Designing a minibinder against a Gemmiger head-tail connector protein

The target, a head-tail connector protein from Gemmiger or possibly one domain of it: MKLLEVDTATAASYCNVPDYDTDGIKVLETIVMPAAKARLESYTGMKAEALNEYEDVTVAYLALCSFLYDNRSMVVENDKENAVLDAFLAAYCVNLVPGAGDA

The starting binder: SSSSSSAAAAALRSPRARRFIDRLAELVLARMIAYLKAEVASSSDDDDDDDDEEEELREKIEYAKMMAKAFKKVQYKLLEELEEEEQQ

A model of the two together, with the target as the first chain:
């Protein structure tokens, strides 16, 4: 599954958001998914279209969505969440794009 | 190039595959904790009353545990979907 193939229904499935939870779906689509994608682009220095070549990035994206959704009551700009997102990407994606996210 | 997706799917039907996901999540968590500790160490040259920094690190570690759990849930769901495709 490629990064750009992940639509809202797919992300909702992986985040355990039921179809009838229309408020949860809206948060996922308008806040969580854009924030996760932006974090990946910032970490790698690559646009989502280029990241689409790496299916391991899709796994990272879905994990970020699940984490951000589970903690959606917190502001996405929370420094603690951001530090943890960076730590996860460094731990999981360290060798996918070696020049972008040096540790 | 995750060219091993199909081979991973076949391996993930066994109990070994589930233990592999658990161990991978543990390794990712351990690396996240090491990363977070290194971040604090490099910024704590300023001395002093760093009780607040210790509490922040503990909170970040709790969030890291949540992140690793989310990662593991995604891996199990992906495994489940790959198994369904292969059975068809």
């Amino acid at each position: 599954m490629k990064l750009l193939e992940v639509d809202t229904a797919t992300a909702a499935s992986y985040c355990n958001v039921p179809d009838y939870d229309t408020d949860g779906i809206k948060v996922l689509e308008t806040i969580v998914m854009p924030a996760a994608k932006a974090r990946l682009e910032s970490y790698t220095g690559m646009k989502a279209e280029a990241l689409n070549e790496y299916e391991d990035v899709t796994v990272a994206y879905l994990a970020l969505c699940s984490f951000l959704y589970d903690n959606r009551s917190m502001v996405v700009e929370n420094d603690k969440e951001n530090a943890v997102l960076d730590a996860f990407l460094a731990a999981y994606c360290v060798n996918l794009v070696p020049g972008a996210g040096d540790a | 190039s995750s060219s091993s997706s199909s081979a991973a799917a076949a391996a993930l039907r066994s109990p070994r595959a589930r233990r592999f996901i658990d161990r991978l999540a543990e390794l990712v968590l351990a690396r996240m904790i090491a990363y977070l500790k290194a971040e604090v160490a490099s910024s704590s040259d300023d001395d002093d009353d760093d009780d607040d920094e210790e509490e922040e690190l503990r909170e970040k570690i709790e969030y890291a545990k949540m992140m690793a759990k989310a990662f593991k849930k995604v891996q199990y769901k992906l495994l489940e979907e790959l198994e369904e495709e292969e059975q068809q």

None of these binders has been made or tested, and all structures and binding effects are computed predictions.

1. The starting binder is the first baseline, and the mutation is Q75L. Binder Q75, in helix 3, only grazes target V59 and Y92. Predicted affinity increases. The leucine keeps a light contact with target V59 alone, so added contact does not explain the gain, though a nonpolar side chain may suit the valine's surroundings better than an amide. Q75L is carried forward.

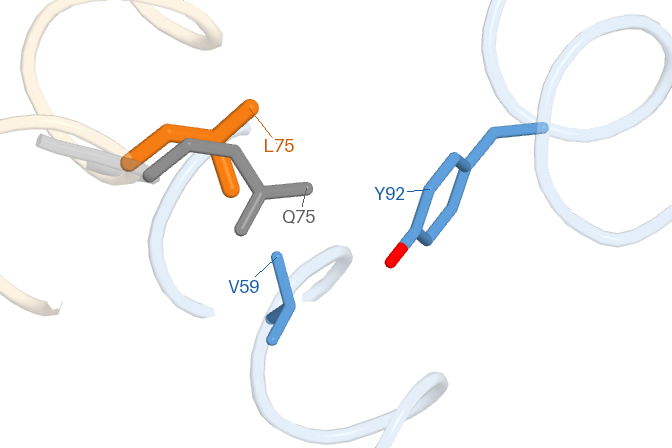
Q75L beside target V59 and Y92, with the old side chain gray, the new one orange and target residues blue. Dashes in these pictures mark polar contacts in a single prediction; some don't hold up in repeat predictions, and the text doesn't count them.

2. Next comes R31D/E39F/Y63I. In binder helix 2, R31 rests on target A91 and E39 brushes target A83, while Y63 in helix 3 lies against target F67, M74, K80 and V84. The predicted effect on target engagement is a large reduction. The complex cannot be modelled reliably, so there are no new contacts to read. A short aspartate may fail to reach target A91, but no mutation can be singled out. The baseline stands.

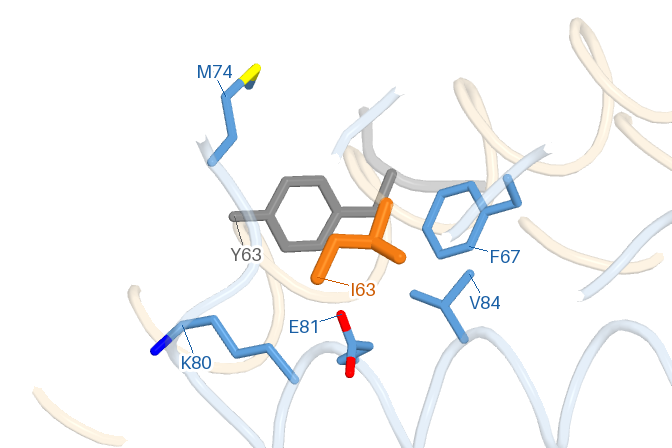
Y63I laid onto the earlier design's pose, near target F67, M74, K80 and V84.

3. This design is S5P/E53K/Y63I/M66K. Binder S5 and E53 make no lasting contact, Y63 sits as just described, and M66 touches target F67 and M74. The variant's affinity is predicted to rise above the baseline. Binder I63 keeps target F67, K80 and V84 and trades M74 for V76. Binder K66 adds target N71, binder L36 now reaches target V84, and P5 and K53 stay clear. Lysine plausibly suits a site with both nonpolar and polar neighbors, although credit belongs to the set. Y63I is evidently tolerated, which casts suspicion on R31D or E39F in design 2. All four mutations are kept.

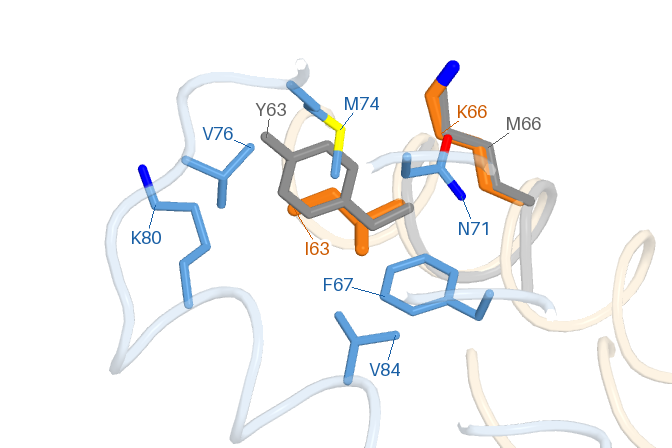
Y63I and M66K among target F67, N71, M74, V76, K80 and V84.

4. The binder now receives E59D/K60R/L75D. Its E59 forms a salt bridge with target K80, K60 lies against target K80 and V84, and L75 skims target V59. The computed outcome is a steep decline in binding. Binder D59 preserves the bridge, but R60 shifts to target A83, I63 loses target V76, and K66 loses target N71 and M74. Binder D75 puts a charge beside target V59, which is probably costly. The baseline is unchanged.

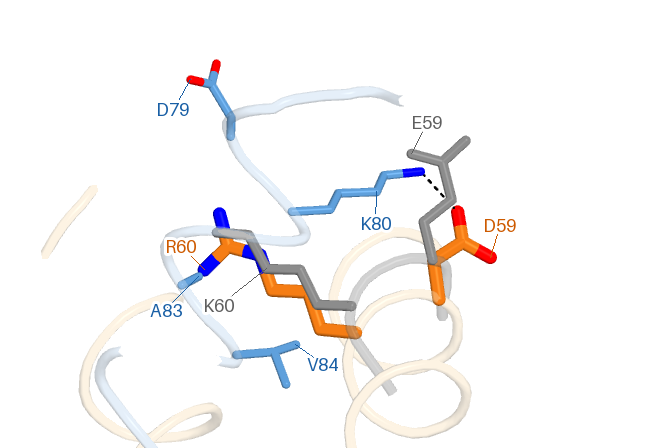
K60R and E59D near target D79, K80, A83 and V84.

5. Consider M32I/K60Y/M67K/F71Y. Binder M32 touches target A87 and F88, and K60 touches target K80 and V84. Binder M67 nestles among target A63, L64, F67 and F88, and F71 meets target A63, F88 and Y92. Predicted affinity decreases sharply, and no dependable binding arrangement emerges. M67K is a natural suspect, since burying a charge among hydrophobic residues is expensive, but the other mutations may contribute. None is kept.

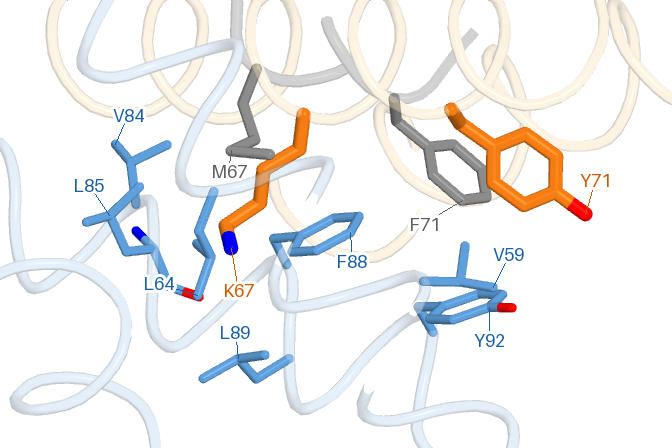
F71Y and M67K laid onto the earlier design's pose, near target L64, V84, F88 and Y92.

6. In V28A/R31Y/F71S/V74L, binder V28 starts against target F88, and R31 hydrogen-bonds to the backbone of target A91. Binder F71 contacts target A63, F88 and Y92, and V74 contacts target Y14, L62 and A63. Modelled engagement is greatly reduced, and the binder's placement becomes uncertain. Shrinking binder residues 28 and 71 together probably uncovers target F88, and the arginine's hydrogen bond may go too. The baseline stays.

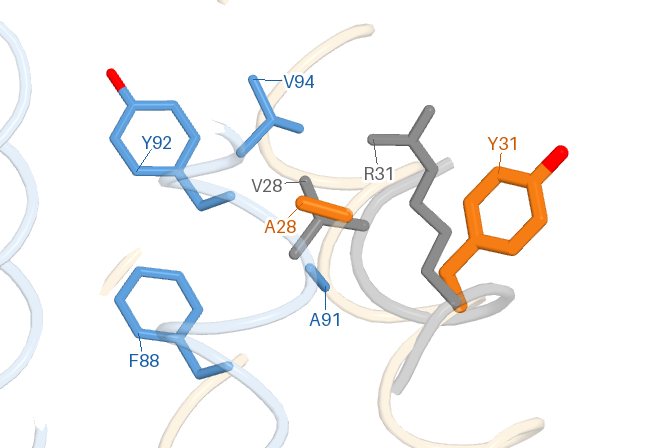
R31Y and V28A laid onto the earlier design's pose, near target F88, A91 and Y92.

7. The next design is M32L/E39N/E59Q. Binder M32 lies on target A87 and F88, E39 grazes target A83, and E59 pairs with target K80. Affinity is expected to sink below the baseline. Binder L32 retains methionine's partners, N39 loses touch, and neutral Q59 merely brushes target K80. Losing the salt bridge with no replacement is a plausible cause, though it is not isolated. The mutations are dropped.

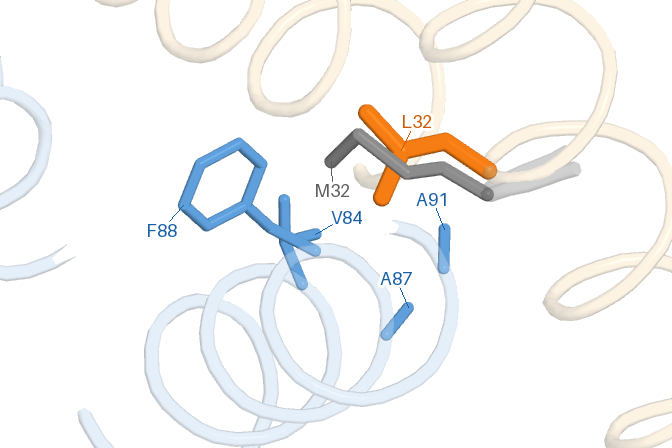
M32L beside target V84, A87, F88 and A91.

8. Now take A7L/K60L/L78M. Binder A7, in helix 1, has no regular partner, K60 lies against target K80 and V84, and L78 lightly touches target Y14 and V59. The predicted outcome is an improvement. Binder L7 remains free, L60 keeps the lysine's partners, and M78 settles more fully onto target Y14 and V59. Binder E59 adds packing with target K80, while K77 loses target S13. Leucine may help by removing a positive charge beside target K80, and flexible methionine may fill its site better. This becomes the baseline.

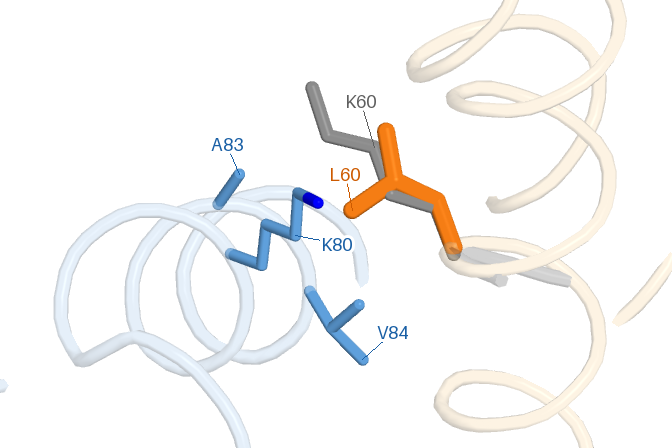
K60L beside target K80, A83 and V84.

9. The mutations are A8V/L27N/Y35R. Binder A8 and L27 have no persistent contact, and Y35 covers target A87 and A90. Predicted affinity increases. Binder V8 lies against target V59 and Y92 and makes a backbone hydrogen bond to target D56, while binder S4 reaches target Y54. Binder R35 keeps the tyrosine's partners, N27 stays clear, and E59 gives up its extra packing with target K80. The gain most likely comes from the binder's N-terminus joining the interface, though the mutations are not tried separately. All three are carried forward.

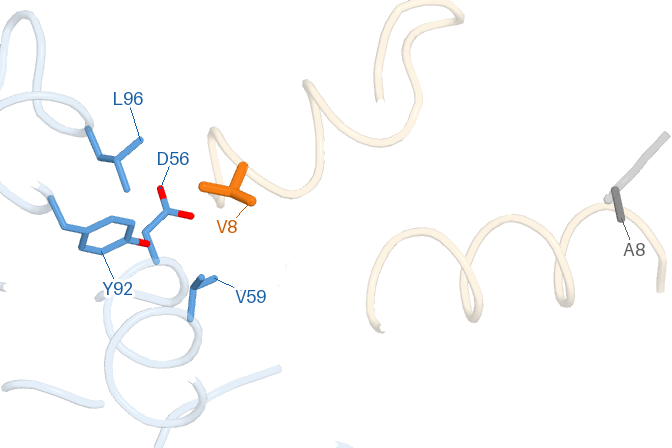
A8V near target D56, V59, Y92 and L96, with the old binder laid onto the new pose.

10. This design is L7M/E56D/E59V. Binder L7 now makes a backbone hydrogen bond to target D56, E56 skims target K80, and E59 holds the salt bridge to that lysine. Predicted engagement is comparable to the baseline. Binder M7 keeps the backbone bond, and E81 loses target Y14. Binder V59 leans on target K80, and the binder's new D56 takes over the bridge. This suggests that either position can supply the acid. The baseline is retained.

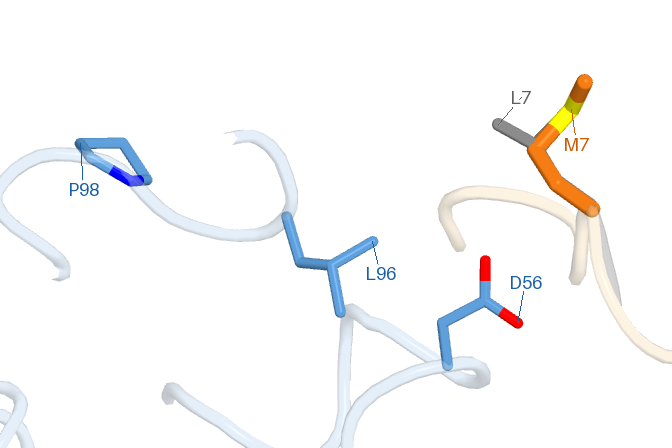
L7M near target D56, L96 and P98.

11. With L60H/A70V/F71A, the residues replaced are binder L60, against target K80; A70, against target S66 and F67; and F71, against target A63, F88 and Y92. Affinity is predicted to fall below the baseline. Binder H60 still touches target K80, V70 trades target F67 for A63, and A71 keeps only target F88. Binder V74 gains target V59, among other additions, but V8 loses it, S4 loses target Y54 and K66 loses target F67. The shifts probably fail to make up for the missing phenyl ring. The design is set aside.

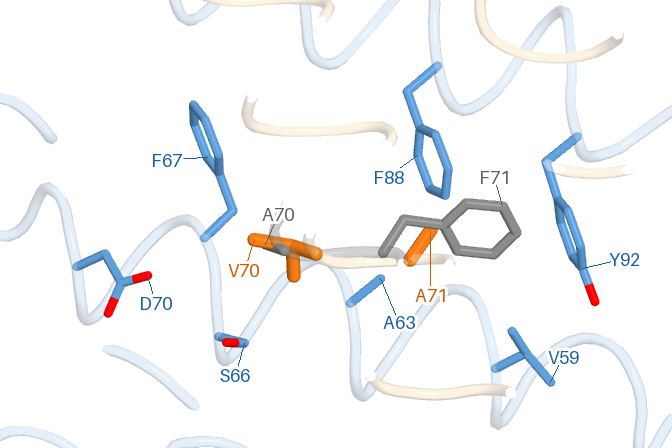
A70V and F71A among target A63, S66, F67, F88 and Y92.

12. Next is M32F/E56L/E59R. Binder M32 contacts target A87 and F88, E56 grazes target K80, and E59 is that lysine's salt-bridge partner. The computed outcome is a large decline. Binder F32 adds target V84, L56 rests on target K80, and other nonpolar contacts come and go, but R59 has no stable partner. Both acids are gone and a positive charge is introduced near the lysine, which probably outweighs any added packing. The baseline holds.

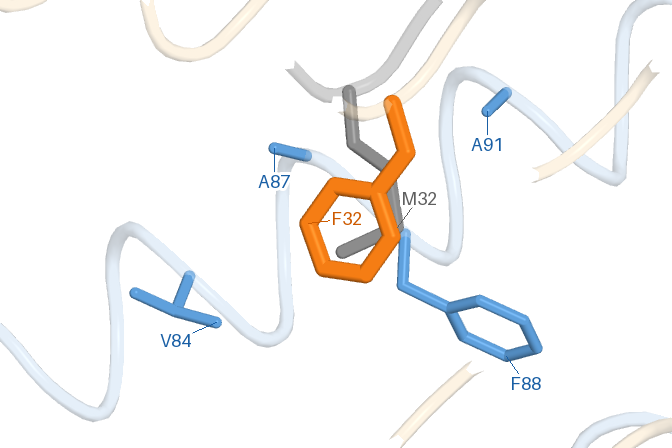
M32F beside target V84, A87, F88 and A91.

13. In L7Q/K66R/E81N, binder L7 begins bonded through its backbone to target D56, K66 lies along target F67, N71 and M74, and E81 both touches and hydrogen-bonds to target Y14. Predicted affinity is roughly maintained. Binder Q7 keeps the backbone bond, which needs no particular side chain. Binder R66 adds a hydrogen bond to target N71, while N81 keeps its bond to target Y14 but loses the packing. Gain and loss may cancel, and the baseline stays.

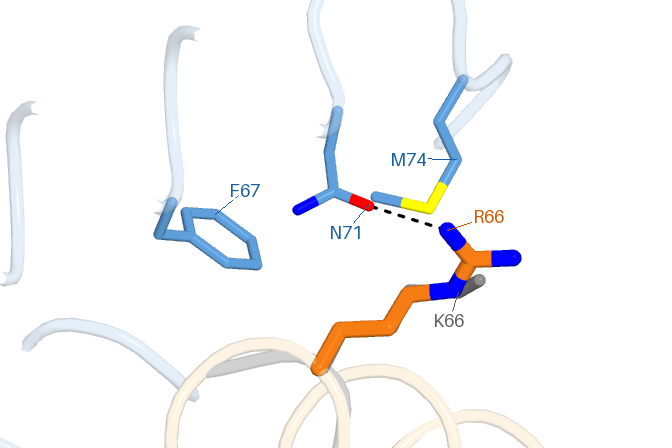
K66R beside target F67, N71 and M74.

14. Consider V8E/M32Y/E39D/A70I. Binder V8 engages target D56, V59 and Y92, and M32 touches target A87 and F88. Binder E39 brushes target A83, and A70 sits against target S66 and F67. Predicted engagement is far below the baseline, and the model finds no trustworthy complex. Glutamate may be repelled by target D56, and the bulkier residues at binder positions 32 and 70 may crowd the interface. Nothing is kept.

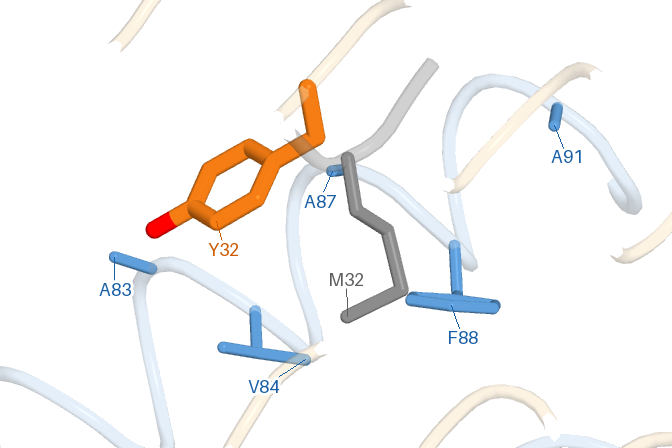
M32Y near target A83, V84, A87, F88 and A91.

15. The mutations are V8N/M32Y/R35I. Binder V8 and M32 sit as just described, and R35 extends over target A87 and A90. Affinity is expected to sink far below the baseline. Binder N8 and I35 lose contact, and Y32 keeps only target A87. Binder S4 releases target Y54, and S6 and L7 lose their hydrogen bonds to target D56. Binder K73 gains a hydrogen bond to target S66 and L75 closes on target V59, but this seems poor compensation for a detached N-terminus and a loosened helix 2. The baseline remains.

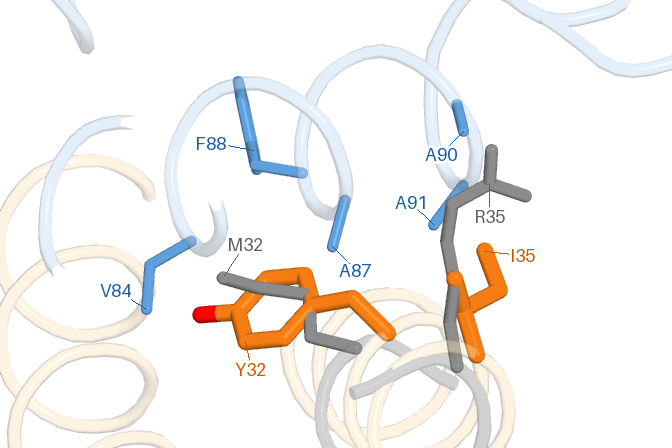
M32Y and R35I near target A87, F88, A90 and A91.

16. This design is E59K/A64D/K66I. Binder E59 pairs with target K80, A64 just reaches target V84, and K66 contacts target F67, N71 and M74. The predicted outcome is a severe decline, with no reliable model of the complex. Charge reversal beside target K80 and an acid beside target V84 are both plausible causes, and K66I cannot be judged separately. These mutations are discarded.

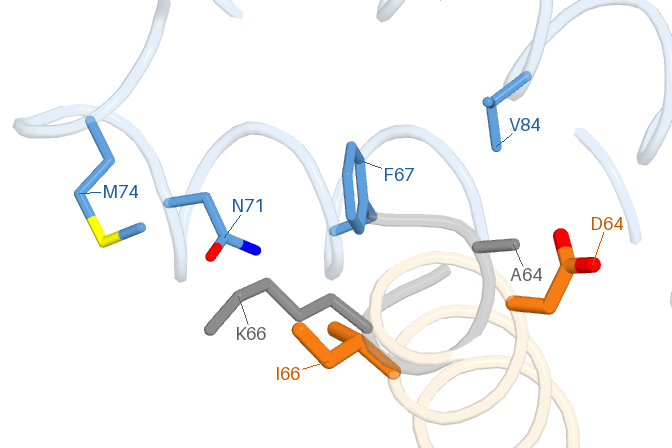
K66I and A64D near target F67, N71, M74 and V84.

The best design overall is design 9, which carries S5P/A7L/A8V/L27N/Y35R/E53K/K60L/Y63I/M66K/Q75L/L78M. It is predicted to bind far better than the starting binder, and its interface is modelled with confidence.

Its sequence: SSSSPSLVAAALRSPRARRFIDRLAENVLARMIARLKAEVASSSDDDDDDDDKEEELRELIEIAKKMAKAFKKVLYKMLEELEEEEQQ

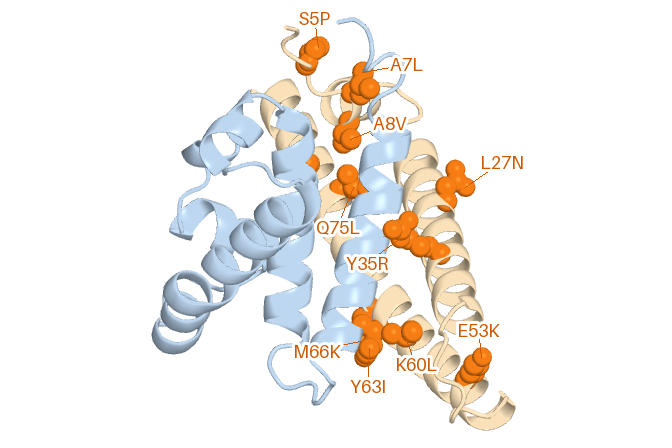
The final complex, with the target pale blue, the binder pale orange and side chains that differ from the start as orange spheres.

Since most mutations come in groups, the lessons for single positions are inferences. The predictions favor a hydrophobic core in which binder V28, M32, M67 and F71 surround target F88, with small A70 against target S66 and F67. Around it they favor nonpolar binder L36, L60 and I63 near target K80 to A87, and V74, L75 and M78 near target Y14 and V59. Binder V8 appears to anchor the N-terminus on target V59 and Y92, allowing hydrogen bonds to target D56, while binder position 7 accepts leucine, methionine or glutamine.

At the rim, the predictions favor an acid at binder position 59 or 56 for target K80, lysine or arginine at 66 for target N71, and long side chains such as R31 and R35 over target A87 to A91. The best design also pairs binder K73 with target D70, and binder K77 and E81 with target Y14. They disfavor a positive charge at binder position 59, charges at 64, 67 or 75, polar side chains at 8, added bulk at 70, and replacing M32 or F71.